Editing a minibinder against a bacterial DUF1456 protein

The target is a bacterial protein of the DUF1456 family, or possibly one domain of it. The site is a mostly helical surface where hydrophobic side chains lie among charged ones.

Target sequence: MTNNDVFRRLRYAMNMNTQAVVETFRLSGMKMGQADITSLVKKEDEEGYKECSDEVLEAFLDGFIALKRGKREGEPETRKDEVLLTNNDILKKIRIALALKEDEMLMLFKLAHFPVSKSELSAVFRAKGQENYKPCGDQMLRNFLKGLTVKYRETPAK

Starting binder, 65 residues: MSEEEELKEMYDKLYEHIDKIIKKYPDEPKQLIILFFRIRDGEFDESAKKRLREFYEKFKDFMNQ

Folding the sequences together gives this model.
């Protein structure tokens, strides 16, 4: 699953228009225009496609945290030595942005018909290199984003 | 028992039994889980209270088995 796929799926789940996406990038300090966003949502075989780098996706996710939680007034810890953005990092940033407790994370997976055990979810949030760390696979991240789509875009039935 | 205490007990029982309900009624729990998120997000108006009571009545006999 590419960073473009993650970006498209998260934008869709949260029902973000172009203006909201531009503001989200601005909140992390990245200037993006409408043409840039159009290029990021294109499929790889479409004219004008532009690959979404880890830096761009991370900026979007950090902006999303600021959008949902508010900007911190103190000195933010912004220095990262890590070069690679993993699916674990992506899942963690979305969880932070939406203030999701563990049982609420499990409920989102239930909405996607992809039940995840408490121990499996806990393992995904362990620090890399810790005992019982589990890499978050593309299938797990995809189903998490599906659960978000159900929650945020589904209207309650009568 | 107050209305607030009664509604909290209904919520907690439905929440506790959600996996059992999903297993038996695969199409019903989507709206129940969405309702849990509405209540979590502070949307506990009269419409949400009515839906909570409806879900509780629907599943109470099943939950008590």
């Amino acid at each position: 699953m590419t960073n473009n796929d993650v970006f498209r799926r998260l934008r869709y789940a949260m029902n973000m228009n172009t203006q909201a996406v531009v503001e989200t990038f601005r909140l992390s300090g990245m200037k993006m225009g409408q043409a840039d966003i159009t290029s990021l949502v294109k499929k790889e075989d479409e004219e004008g496609y532009k690959e979404c780098s880890d830096e761009v996706l991370e900026a979007f996710l950090d902006g999303f945290i600021a959008l949902k939680r508010g900007k911190r007034e103190g000195e933010p810890e912004t220095r990262k030595d890590e070069v690679l953005l993993t699916n674990n990092d992506i899942l963690k940033k979305i969880r932070i942005a939406l203030a999701l407790k563990e049982d609420e994370m499990l409920m989102l997976f239930k909405l996607a018909h992809f039940p995840v055990s408490k121990s499996e979810l806990s393992a995904v949030f362990r620090a890399k290199g810790q005992e019982n760390y589990k890499p978050c696979g593309d299938q797990m991240l995809r189903n998490f984003l599906k659960g978000l789509t159900v929650k945020y875009r589904e209207t309650p039935a009568k | 028992m107050s209305e607030e205490e009664e509604l909290k007990e209904m919520y907690d029982k439905l929440y506790e039994h959600i996996d059992k309900i999903i297993k038996k009624y695969p199409d019903e729990p989507k709206q129940l889980i969405i309702l849990f998120f509405r209540i979590r997000d502070g949307e506990f108006d009269e419409s949400a209270k009515k839906r909570l009571r409806e879900f509780y009545e629907k599943f109470k006999d099943f939950m008590n088995q």

None of these binders has been made or tested, so every structure and outcome is a prediction. Each mutant is built from and compared with the reference, the best design so far. Edits are always in the binder, and residues numbered above 65 are always the target's.

1. What does R40E do, when R40 on binder helix 2 forms a salt bridge with target E104 and hydrogen bonds to the backbone of L98 and A99? It is predicted to weaken binding greatly. The binder adopts a different pose, pairing E40 with target R8 and R9, probably because E104 repels the new negative charge.

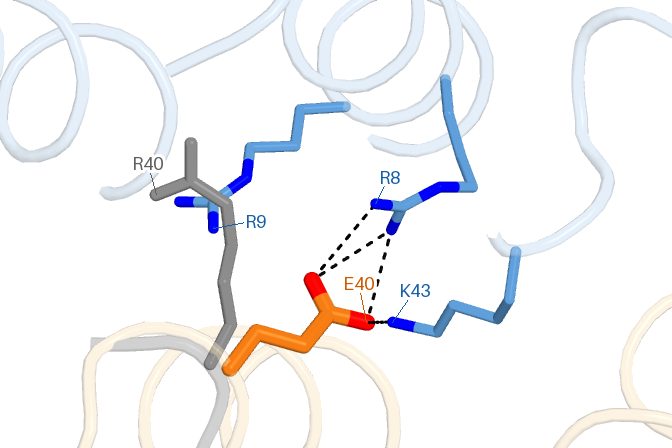
R40E near target R8, R9 and K43, with the old binder overlaid on the new pose (old side chain gray, new orange, target residues blue). Throughout, dashed lines are the polar contacts of just the one model drawn; the text goes by what most predictions agree on, which may be fewer bonds.

2. How does K30Y+F37Y+R40I fare, given that K30 meets target L111, V150 and E154, F37 lies against E104, M107, L108 and K151, and R40 pairs with E104? This mutant is far inferior by the score. It has no reliable pose; losing two salt bridges may contribute, but the edits' effects are entangled.

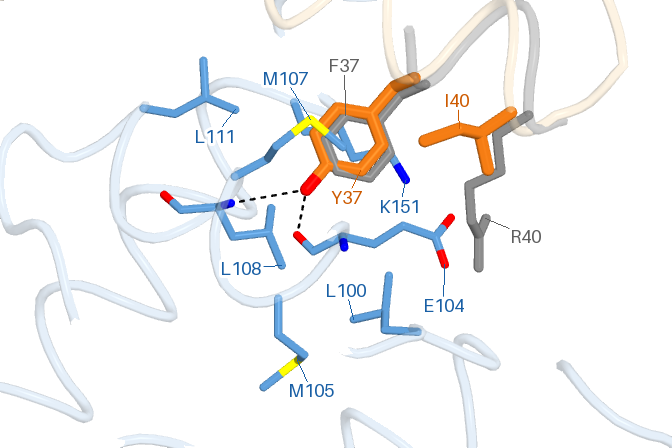
F37Y+R40I with target L100, E104, M107, L108 and K151.

3. What if F37V alone shrinks the side chain resting on target M107 and L108? Predicted binding weakens sharply, and the binder's placement becomes uncertain. Valine is hydrophobic, but probably too short to cover the same surface.

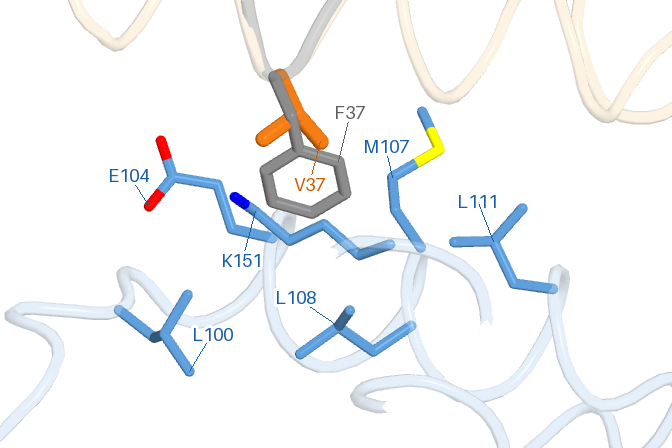
F37V, overlaid on the earlier pose, with target M107, L108 and L111.

4. And F37D, which puts an acid on that same patch? It is predicted to diminish binding severely. No dependable complex emerges, plausibly because aspartate gives up the ring's packing and buries a charge near target E104.

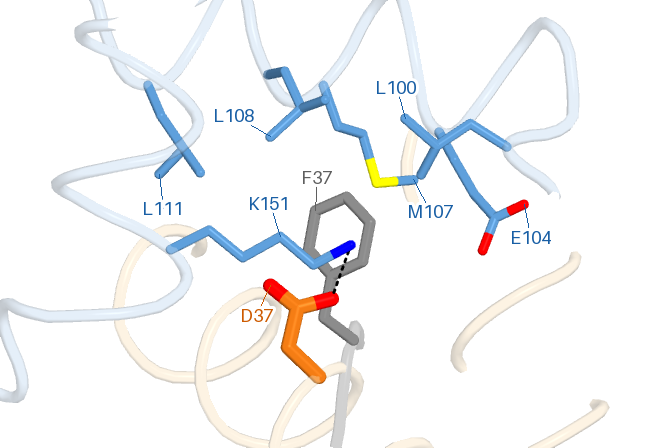
F37D with target E104, M107, L108 and K151.

5. What comes of Y15N+K30H+R38T, where Y15 hydrogen bonds to target D103 and touches M107, K30 pairs with E154, and R38 grazes P156? By the score it is far inferior, and its pose is unresolved. Shortening Y15 and removing K30's dependable charge could both be costly.

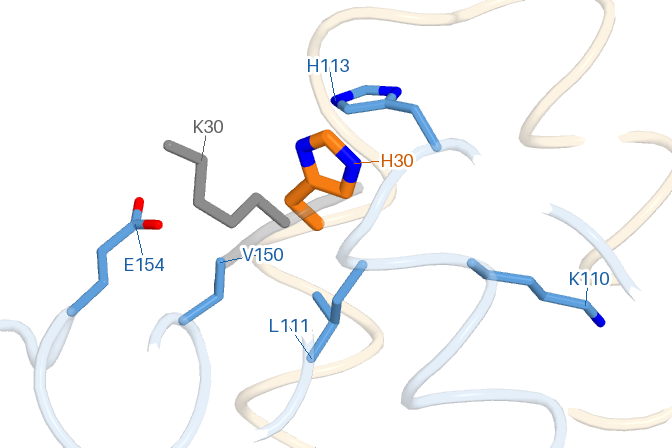
K30H with target L111, V150 and E154.

6. Q31 contacts target P156 and A157, I34 skims V150, E154 and P156, and F37 covers M107 and L108, so what does Q31D+I34V+F37M bring? It is predicted to weaken binding greatly. No trustworthy pose remains; flexible methionine may be a poor substitute for a flat ring, though it is not tested alone.

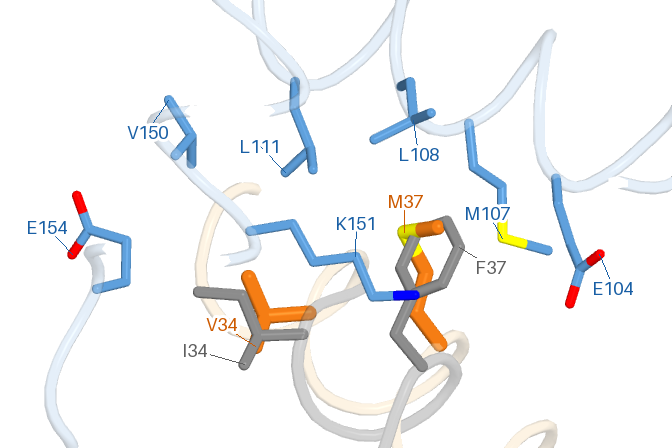
F37M+I34V with target M107, L108, L111 and V150.

7. What about F37Y, which adds a hydroxyl to the ring lying between target E104, M107, L108 and K151? This mutant is far inferior by the score and cannot be placed with confidence. The pocket may lack room or a hydrogen-bond partner for the hydroxyl, so being aromatic is apparently not enough.

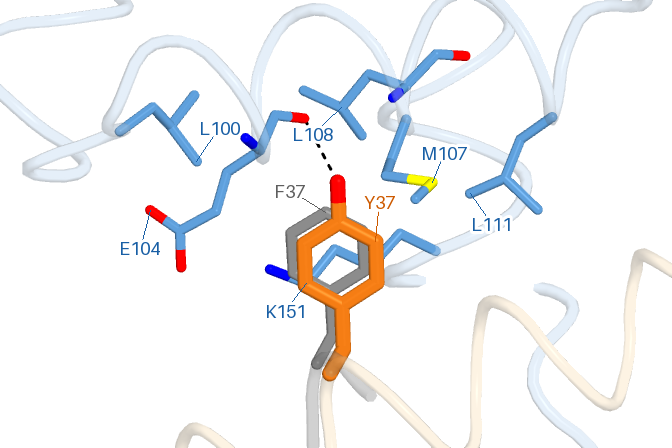
F37Y with target L100, E104, M107 and L108.

8. How does I34L play out, where isoleucine on helix 2 only brushes target V150, E154 and P156? It is predicted to strengthen binding and becomes the reference. L34 nestles against L111, V150 and P156, perhaps because leucine branches farther from the backbone. F37 now reaches L111, and R40 trades its backbone hydrogen bonds for a salt bridge to D103 and contact with M107, which binder I18 leaves.

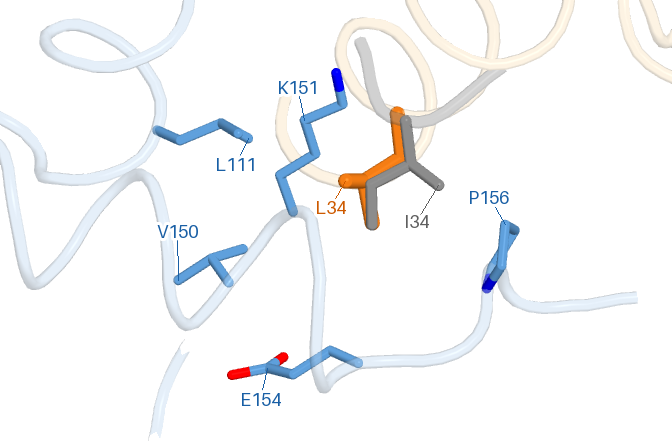
I34L with target L111, V150 and P156.

9. What follows from I22V+P26A+F37M, when I22 leans on target K110, P26 grazes H113 and F37 fills the hydrophobic patch? Predicted binding diminishes steeply, with no settled pose. Both mutants containing F37M fare badly, which casts suspicion on that edit without isolating it.

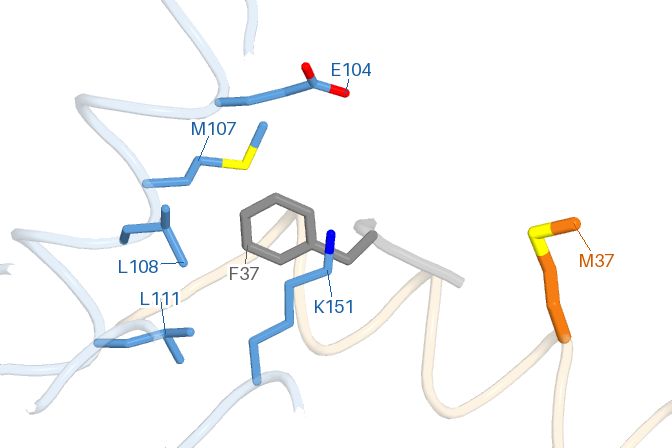
F37M, overlaid on the earlier pose, with target M107, L108 and L111.

10. D19 pairs with target K110, Q31 meets P156 and A157, and R40 bridges D103 and E104; what does D19L+Q31Y+R40L do? It is far inferior by the score. The pose is uncertain, and a likely reason is that the leucines cannot replace the salt bridges.

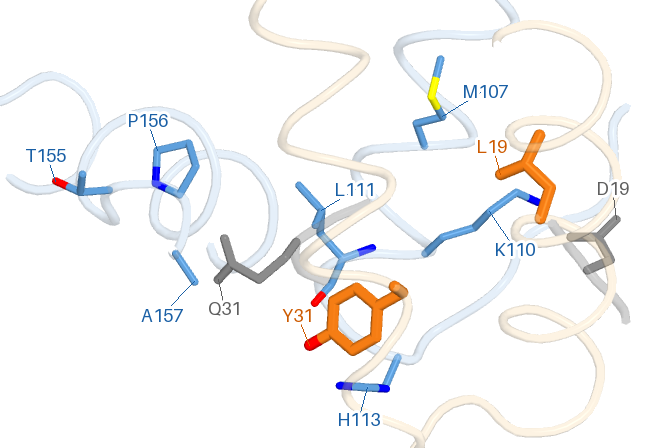
Q31Y+D19L, overlaid on the earlier pose, with target K110, P156 and A157.

11. Where does K30L+I33L+R51Q lead, with K30 on target V150 and E154, I33 on M107, K110 and L111, and R51 of helix 3 on K158? It is predicted to weaken binding. L33 keeps the same partners, L30 touches only L111, and Q51 makes no lasting contact. The lost salt bridge to E154 is a plausible cause.

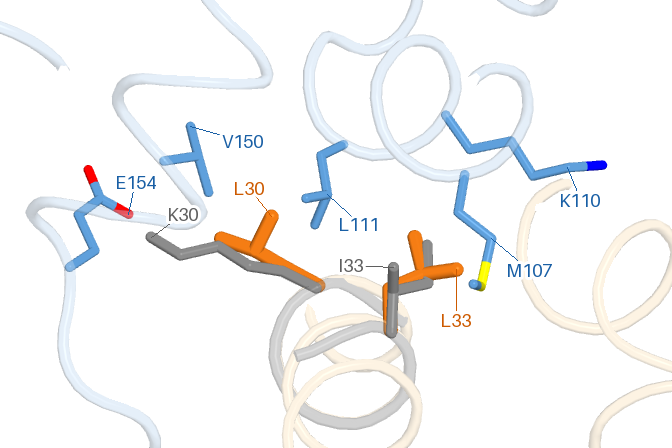
I33L+K30L with target M107, K110, L111 and E154.

12. What of E9R+H17N+R51Q, where E9 and H17 on helix 1 have no regular target partner and R51 touches K158? This mutant is superior by the score, and all three edits enter the reference. None of the new side chains holds the target steadily. Binder I18 regains M107, while L34 loses P156 and R40 loses M107; these contacts do not explain the gain.

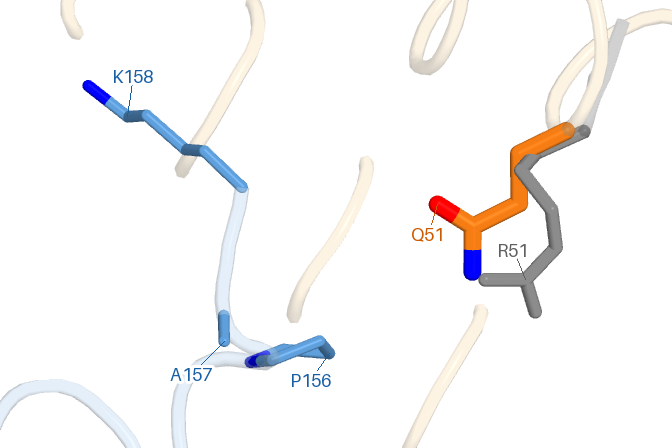
R51Q with target P156, A157 and K158.

13. How does I18R+I33N+R40K compare, given I18 on target M107, I33 on M107, K110 and L111, and R40 paired with D103 and E104? It is predicted to diminish binding greatly. No convincing pose is found. Polar groups probably suit M107 and L111 poorly, and lysine may not span two acids as arginine does.

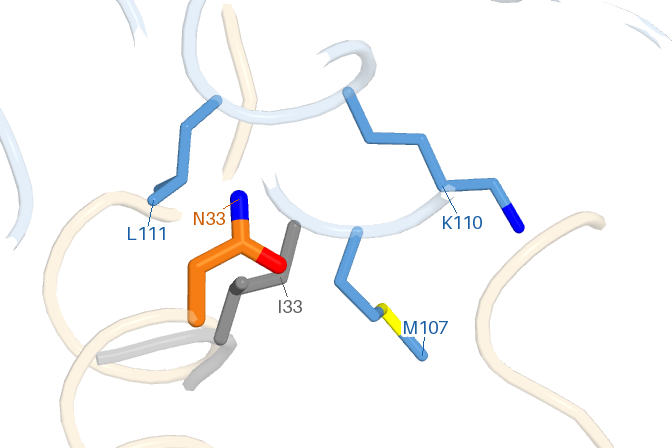
I33N, overlaid on the earlier pose, with target M107, K110 and L111.

14. What happens with P29M, at a helix 2 proline that makes no lasting target contact? Predicted binding is essentially unchanged, so the reference stands. M29 does reach target K110 and H113, but contact at the rim may be worth too little to offset restraining a flexible side chain.

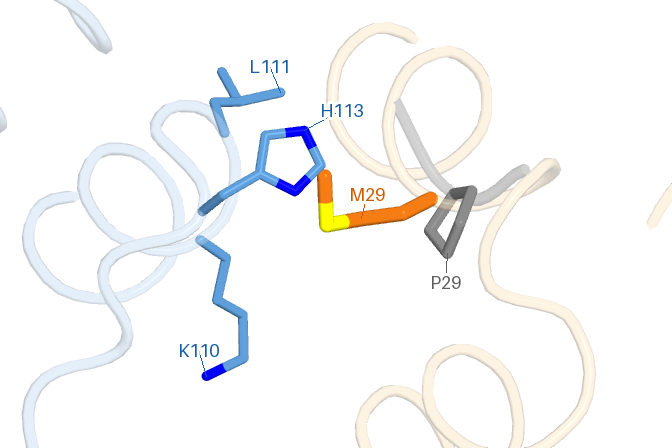
P29M with target K110, L111 and H113.

15. I18 touches target M107, I22 touches K110, and F37 spans M107, L108 and L111; what is the effect of I18R+I22G+F37H? The mutant is far inferior by the score, with its placement in doubt. Histidine is smaller and more polar than phenylalanine, arginine brings charge toward M107, and glycine may loosen helix 1.

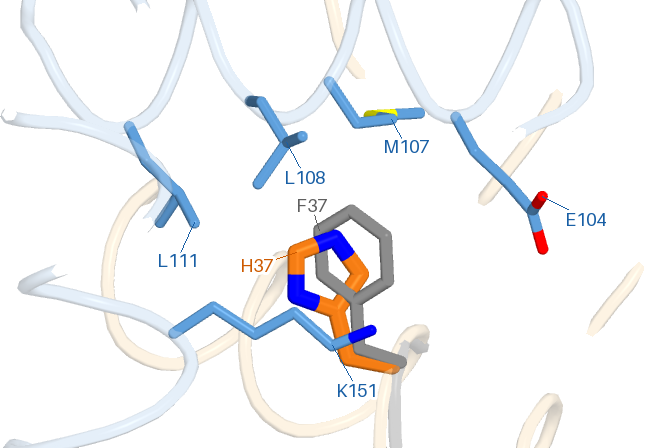
F37H, overlaid on the earlier pose, with target M107, L108 and L111.

16. What does K30I+I33D+R40E yield, when K30 pairs with target E154, I33 covers M107 and L111, and R40 engages D103 and E104? Binding is predicted to weaken drastically. No reliable arrangement appears, presumably because the binder turns more negative while facing those acids and places a charge on hydrophobic surface.

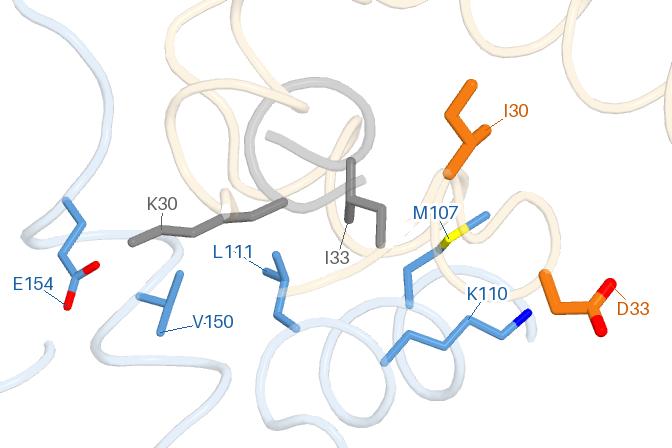
I33D+K30I, overlaid on the earlier pose, with target M107, L111 and E154.

17. And D19E, which lengthens by one carbon the helix 1 acid paired with target K110? By the score it is far inferior. E19 keeps the salt bridge and also lies against K110, so the contacts leave the loss unexplained.

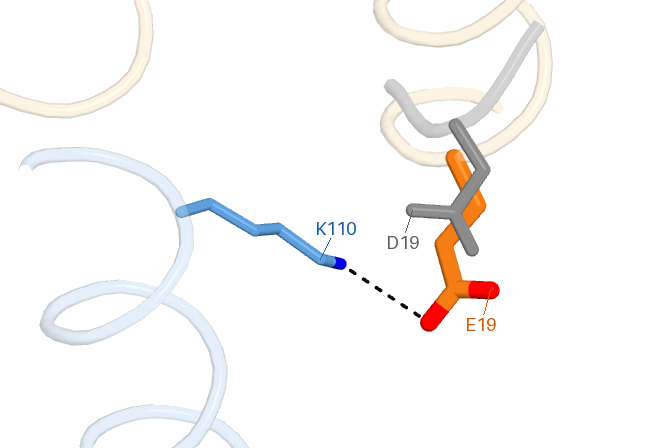
D19E with target K110.

18. What does F44L change, at a binder loop residue with no steady hold on the target? It is predicted to diminish binding. L44 has no steady contact either, so any cause is probably indirect, perhaps in the binder's own packing.

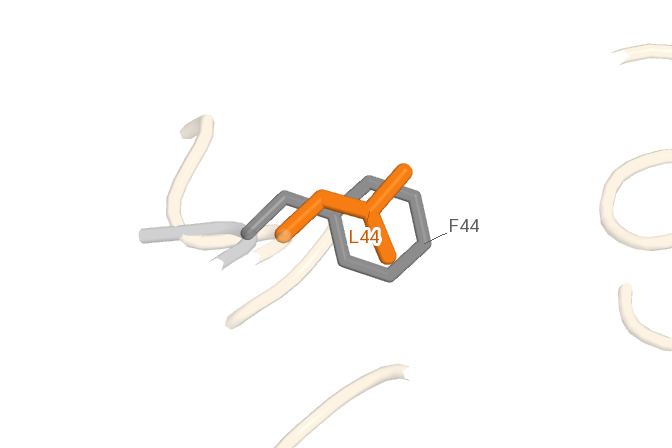
F44L, with no target residue near enough to draw.

19. How does Y15F+P29M+Q31A turn out, when Y15 hydrogen bonds to target D103 and touches M107, P29 has no regular partner, and Q31 now only grazes P156? It is predicted to boost binding and becomes the reference. F15 lies against D103 and M107 without the hydrogen bond, M29 meets K110, L111 and H113, and A31 makes no steady contact. R40 regains M107, while I22 loses K110 and L34 loses V150. Broader hydrophobic coverage may help, but P29M alone is neutral, and no single edit can take the credit.

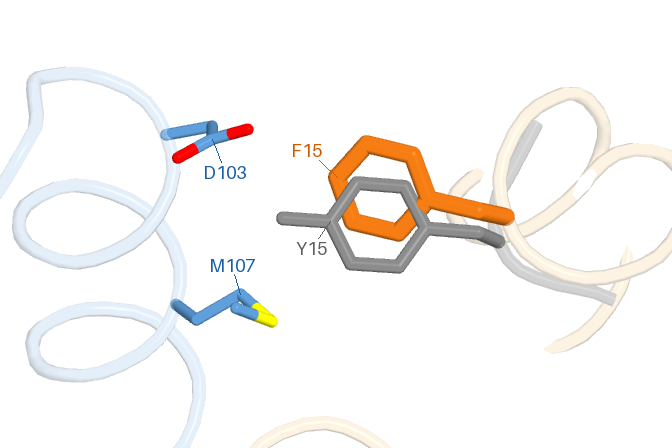
Y15F with target D103 and M107.

The best design is mutant 19, which carries E9R+Y15F+H17N+P29M+Q31A+I34L+R51Q. It is far superior to the start by the score, and its interface is predicted with confidence.

Final sequence: MSEEEELKRMYDKLFENIDKIIKKYPDEMKALILLFFRIRDGEFDESAKKQLREFYEKFKDFMNQ

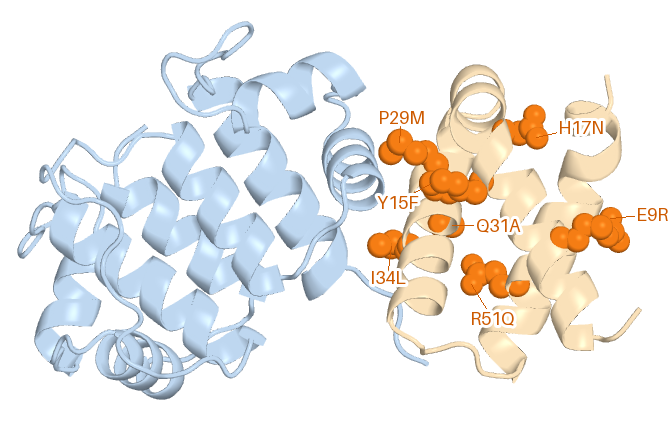
The whole final complex, target pale blue and binder pale orange, with side chains that differ from the start as orange spheres.

What, then, does this target want? The predictions favor a hydrophobic face on binder helix 2, with I33, F36 and F37 covering target M107, L108 and L111. The clearest preference is phenylalanine at 37, where valine, aspartate and tyrosine each cause a large predicted loss. Leucine is favored over isoleucine at 34, and F15 and M29 are favored as a set with A31.

Around this center, the predictions favor complementary charges: binder R40 against target D103 and E104, D19 against K110, and K30 against E154, although K30 is never edited alone. Binder D41 also pairs with K151, but like F36 it is never varied. The predictions argue against an acid at 40, glutamate at 19, leucine at 44 and, on the evidence of combined edits, polar side chains at 18 and 33.